# Reading the interface between a minibinder and a DUF883 protein

The target is a DUF883 domain-containing protein from Gemmatimonadota. Its binding site is a helical stretch near the N-terminus, where leucines, alanines, glycines and phenylalanines lie among charged residues.

Target sequence: MTMALLDRLKQELDRAGKAAQDAFDDGKTRLEAFRTRQLADKAAQALGYAVYRSKKSGGDLDAATYDRLRATLETHDTEAARLEAEIELRRQQAAASRGSPSTSAGGSAGSASDTYPNSPS

Starting minibinder, 68 residues: MKHNLRKLKELAEKTGNESIKRLYEIGSGFLSNYEGVEDPGRRRFFDEKKEELERSFRRVIRLFEELL

Predicted complex (target, then binder):
Amino acid sequence: MTMALLDRLKQELDRAGKAAQDAFDDGKTRLEAFRTRQLADKAAQALGYAVYRSKKSGGDLDAATYDRLRATLETHDTEAARLEAEIELRRQQAAASRGSPSTSAGGSAGSASDTYPNSPS
Amino acid sequence: MKHNLRKLKELAEKTGNESIKRLYEIGSGFLSNYEGVEDPGRRRFFDEKKEELERSFRRVIRLFEELL
Repeated sequence: MTMALLDRLKQELDRAGKAAQDAFDDGKTRLEAFRTRQLADKAAQALGYAVYRSKKSGGDLDAATYDRLRATLETHDTEAARLEAEIELRRQQAAASRGSPSTSAGGSAGSASDTYPNSPS
Repeated sequence: MKHNLRKLKELAEKTGNESIKRLYEIGSGFLSNYEGVEDPGRRRFFDEKKEELERSFRRVIRLFEELL
């Protein structure tokens, strides 16, 4: 039945289009979060090296340089945290739609390392 | 997945179907984002989505080939 094939093709095209759009949007957000977190990490490294070099030379990092490096780090960390929260919210909403709230605590994604046995002692 | 994207492109060109053309364009954009991912955890997410999309693309391609 040619009508049944055309109807099924329409359904599969719509399904594939939605899945592709969702994957693209989710992938774009995850890639942006990853790149932004890399920028925050680089800014943290820059701040850390600046403090280290100043202390090693017997001084303190000047306030203007500290404030610039801190502001760069804060900008990237804040944006990365926002994107990471958006990813987690989408994950929770998808789970709620399926009736599975069991992964529930729903906070930031990065906190699990506090519970590992290689914690500082 | 590049293989199925080439088939979708060919079908869009043969048929003039805008929905298949749009599907090709979105799928190509997803693959471009995926190729930039080297982190293992994020790559696993992209692998899972890629497999899902590939199954959907195969179903569309197969149905079109049956109509032609």

All structures and outcomes here are computed, so experiments could tell a different story. Each round mutates the current lead, meaning the best design so far, and is compared with it. Residues belong to the binder unless marked as the target's.

## The middle of the site

Round 1: with F45M introduced in helix 3, predicted affinity holds steady. F45 lies against target D26 and R30, while methionine keeps only the R30 contact. Elsewhere, L53 loses target A23 and K49 gains a salt bridge to target D22, so the changes may offset each other. The starting design remains the current lead.

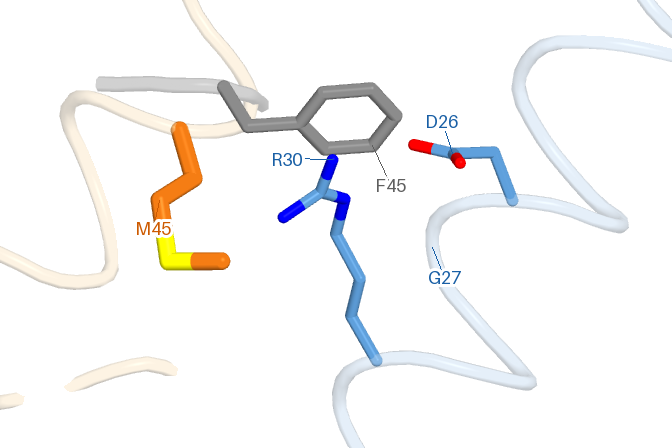
F45M beside target D26, G27 and R30, with the old side chain gray, the new one orange and target residues blue. The close-ups each come from a single predicted structure, whose polar contacts are dashed; a bond that most other predictions lack is treated as absent in the text.

Round 2: I26M, in helix 2, has a neutral influence on modelled binding. Both side chains rest against target A20 and Q21, so one hydrophobic residue apparently does the other's job. The mutation is dropped.

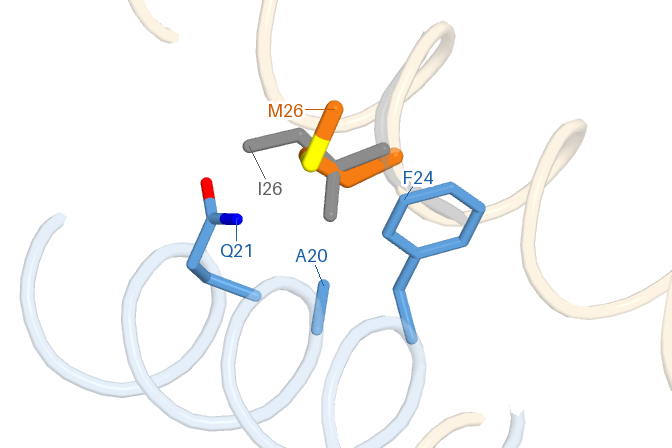
I26M with target A20, Q21 and F24.

Round 3: let's talk about F45W. It is predicted to help binding a great deal. Tryptophan keeps target D26 and R30 and also reaches target A23 and G27. Those small residues leave room on the helix surface, and the broad indole ring probably covers it as neither phenylalanine nor methionine can. F45W is carried forward.

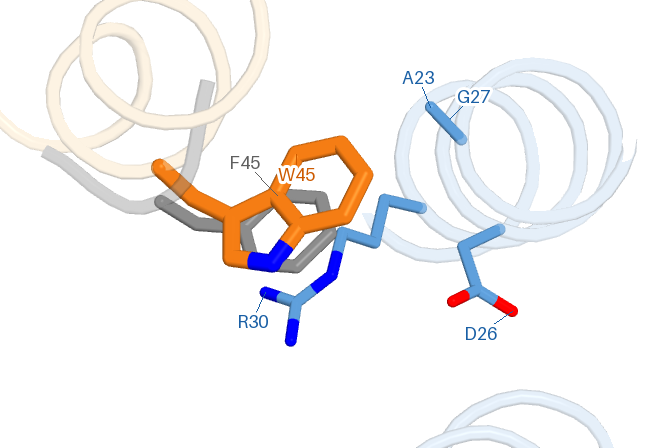
F45W with target A23, D26, G27 and R30.

Round 4: the I26P/G36Q variant's affinity is estimated to be higher than the current lead's. In helix 2, P26 keeps target A20 and Q21 and adds target F24, while Q36 reaches target L31 where glycine has no steady partner. L23, F57 and F64 pick up target G17, A20 and L13 respectively, as S19 and I20 let go of target L13.

Proline often disturbs a helix, and here it might let the binder settle differently, but neither mutation is tested alone. Both join the current lead.

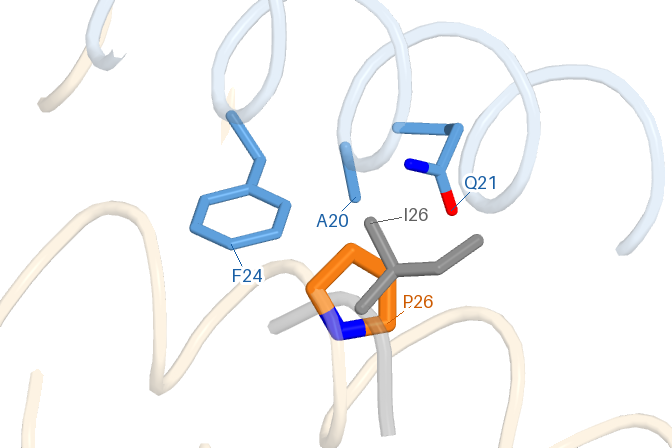
I26P with target A20, Q21 and F24.

## Along helix 3

Round 5: bearing E48Q, the binder is expected to bind with unchanged strength. Neither residue makes a lasting contact with the target, which probably explains why removing the charge matters so little. E48 stays.

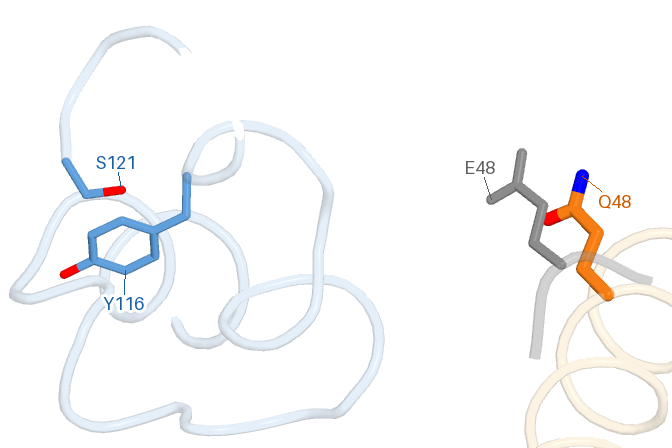
E48Q with target Y116 and S121.

Round 6: the prediction for R42Y places it below the current lead. Arginine lies against target F34, whereas tyrosine turns to target R30. Binder Y34 gains target F24 and G27, plus a hydrogen bond to the backbone of target K28. However, L23 loses target G17 and P26 loses target Q21 and F24, which may cost more than the new contacts return. The mutation is set aside.

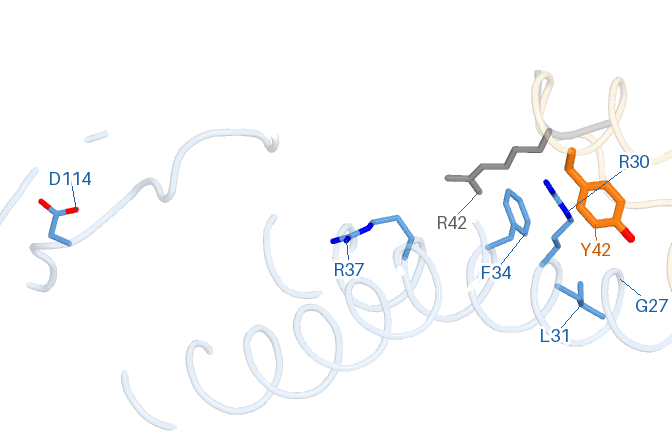
R42Y with nearby target residues, including R30, L31 and F34.

Round 7: with F46I/R59Q introduced, computed affinity falls sharply. F46 sits against target G27 and R30, but isoleucine holds neither. Glutamine at 59 still touches target E12 but cannot form arginine's salt bridge. Losing the ring and losing the charge pair could both contribute, and neither mutation is kept.

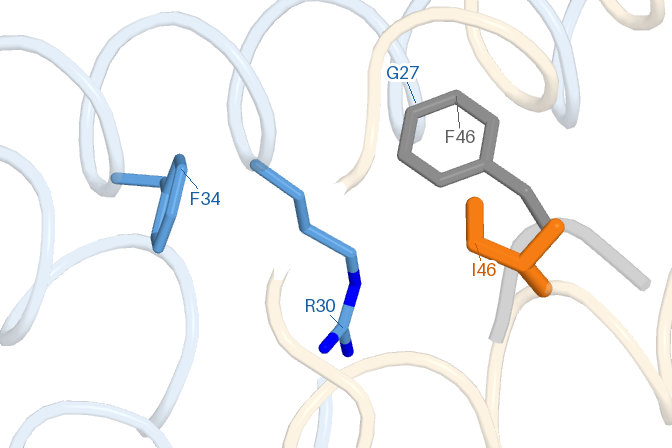
F46I with target G27, R30 and F34.

Round 8: F64T has no clear influence on predicted binding. Phenylalanine contacts target L9 and L13, while threonine only grazes target L9. S19 and I20 regain target L13, perhaps compensating, although other contacts slip near the middle of the site. The current lead keeps F64.

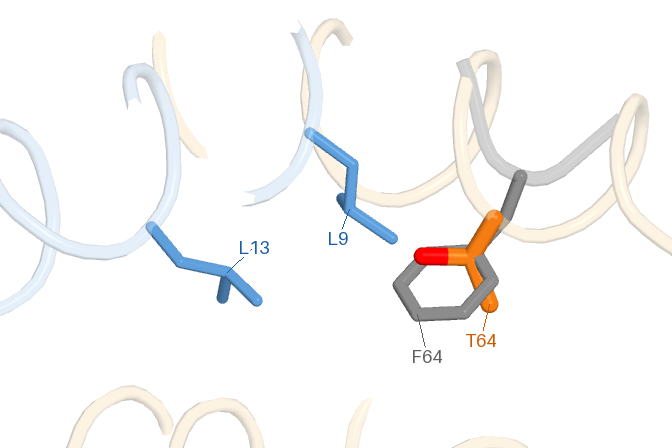
F64T with target L9 and L13.

Round 9: consider F46A/F64I. It hurts binding in the model. Alanine gives up target G27 and R30, and isoleucine at 64 keeps target L9 but loses target L13. Since position 64 tolerates threonine, and both variants lacking F46 do worse, the missing ring at 46 is the likelier cause, though it is never isolated. The pair is dropped.

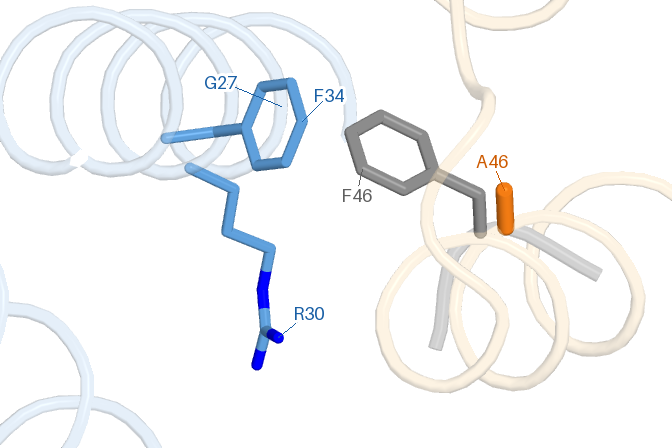
F46A with target G27, R30 and F34.

## Helix 2 and the turn into helix 3

Round 10: the L23A/G29L variant's estimated affinity is close to the current lead's. L23 spans target L13, A16 and G17, of which alanine retains only A16. Meanwhile, L29 settles against target F24, which glycine hardly reaches, and P26 loses its hold on that ring. This looks like an even trade, and the current lead stands.

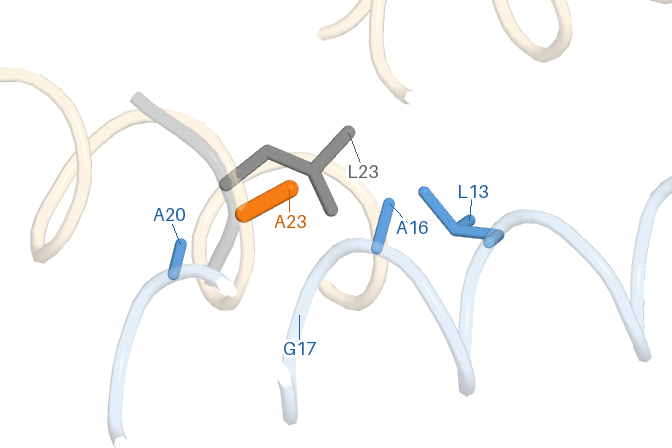
L23A with target L13, A16, G17 and A20.

Round 11: bearing F30I/E48S, the binder is predicted to bind less strongly. Isoleucine meets target A23 and F24 just as phenylalanine does, and position 48 still has no steady partner. Nearby, F46 loses target R30 and L53 loses target A23. The neutral E48Q result points suspicion toward F30I. Neither mutation is retained.

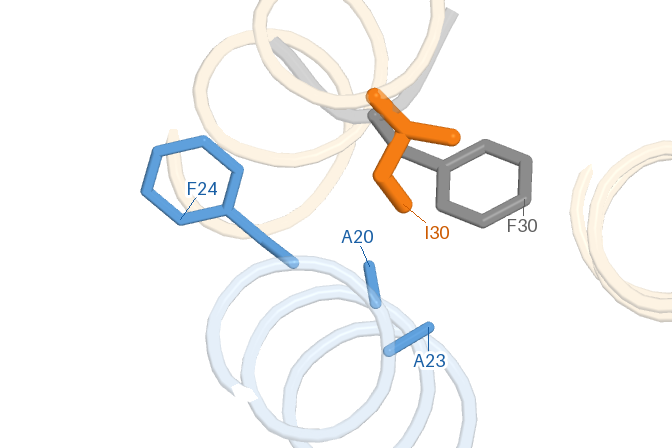
F30I with target A20, A23 and F24.

Round 12: modelling places V37E/R42E level with the current lead. Loop position 37 only brushes target L31, before and after. Glutamate at 42 trades arginine's contact with target F34 for a salt bridge to target R30. N33 also gains a hydrogen bond to the backbone of target F24, while F57 loses target A20. The contacts don't show why these polar gains bring no net benefit, and the pair is left behind.

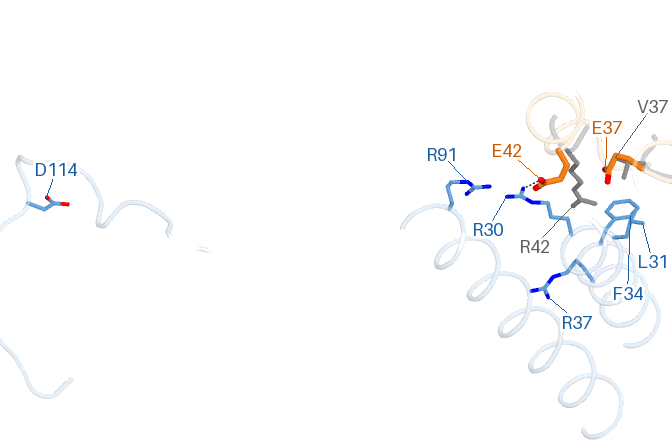
V37E/R42E with nearby target residues, including R30, L31, F34 and R37.

Round 13: with F30I introduced alone, predicted affinity falls, so the earlier drop does not need E48S to explain it. Position 30 again keeps target A23 and F24, and L53 again loses target A23. A β-branched side chain probably fits here less well than a flat ring, even with the same neighbors. F30 stays.

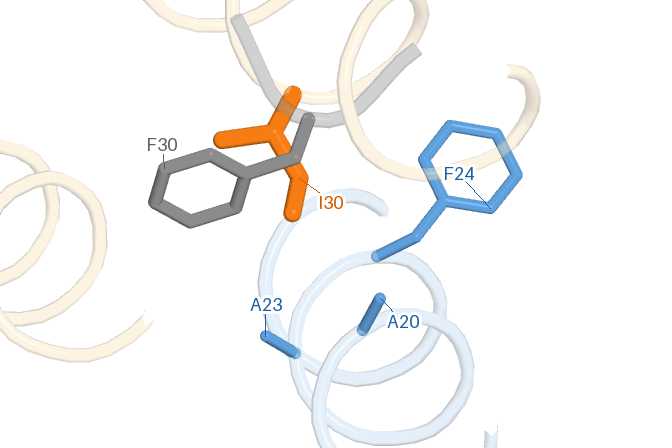
F30I as a single mutation, with target A20, A23 and F24.

Round 14: F30G strongly disfavors binding in the prediction. Glycine removes the side chain that meets target A23 and F24, and it may also loosen helix 2. The variant cannot be placed reliably on the target, so its new contacts are unknown. It is discarded.

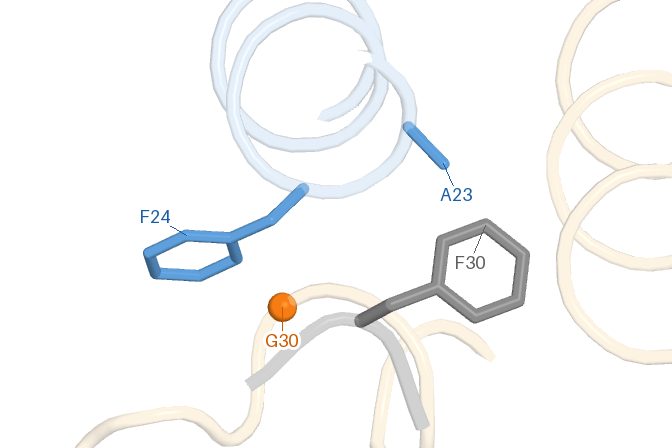
F30G laid onto the earlier design's pose, with target A23 and F24.

Round 15: let's look at R42D. It is expected to help binding. Aspartate gives up arginine's contact with target F34 and forms a salt bridge with target R30. Loop residues E38 and D39 now lie against target F34, although F46 loses target R30.

An acid suits this basic neighborhood, but glutamate makes the same bridge in round 12 without a gain. The shorter aspartate may position the loop better, or V37E may mask a benefit of glutamate. R42D joins the current lead.

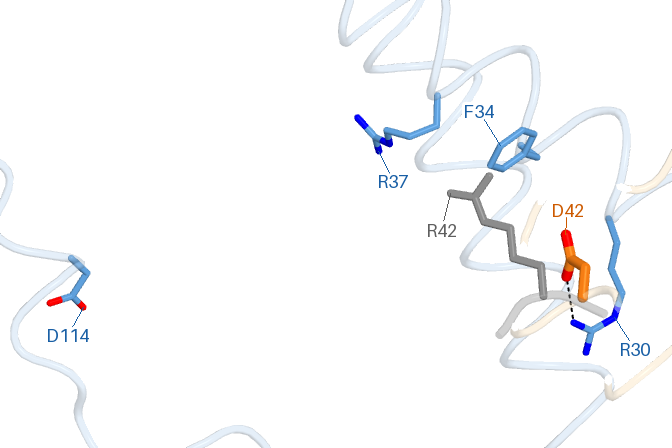
R42D with target R30, F34, R37 and D114.

Round 16: the R22H variant's affinity is estimated to be about that of the current lead. Both side chains merely skim target G17 and A20, so there is probably little to gain or lose. R22 stays.

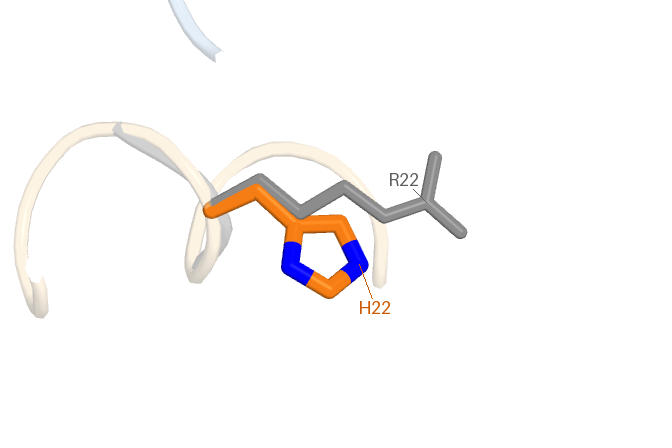
R22H with the old binder laid onto the new pose and no target residue close enough to draw.

## The whole interface

The best design overall is I26P/G36Q/R42D/F45W. It is predicted to bind far better than the start, and its interface is modelled with confidence.

Final sequence: MKHNLRKLKELAEKTGNESIKRLYEPGSGFLSNYEQVEDPGDRRWFDEKKEELERSFRRVIRLFEELL

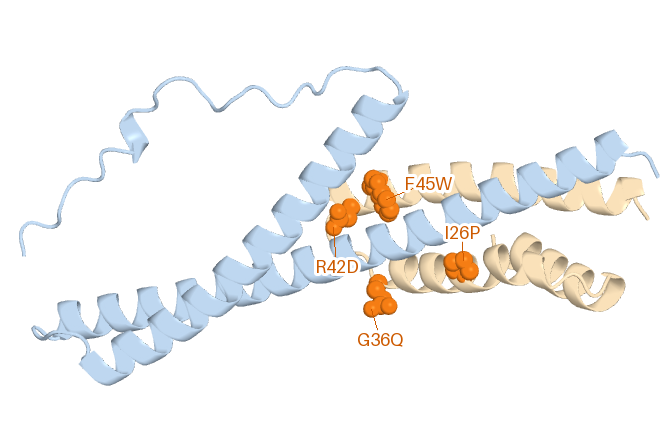
The final complex, with the target pale blue, the binder pale orange and side chains that differ from the start as orange spheres.

The predictions favor aromatic rings over the target's small residues: tryptophan at 45 across target A23 and G27, phenylalanine at 30 against target A23 and F24, and probably phenylalanine at 46 over target G27. They also favor aspartate at 42, paired with target R30. P26 and Q36 are supported as a pair, with proline beside target F24 and glutamine touching target L31 and hydrogen bonding to target R35.

Further along helix 3, L53 and F57 cover the target's central alanines, and V60, L63, F64 and L67 meet its N-terminal leucines, with R59 bridging to target E12. That pattern suggests keeping this face hydrophobic, though most of it is untested and position 64 accepts threonine. The substitutions tried at 22 and 48 offer no apparent gain. The changes the predictions advise against are isoleucine or glycine at 30, tyrosine at 42 and, less certainly, a smaller aliphatic residue at 46, especially alongside loss of the R59 salt bridge.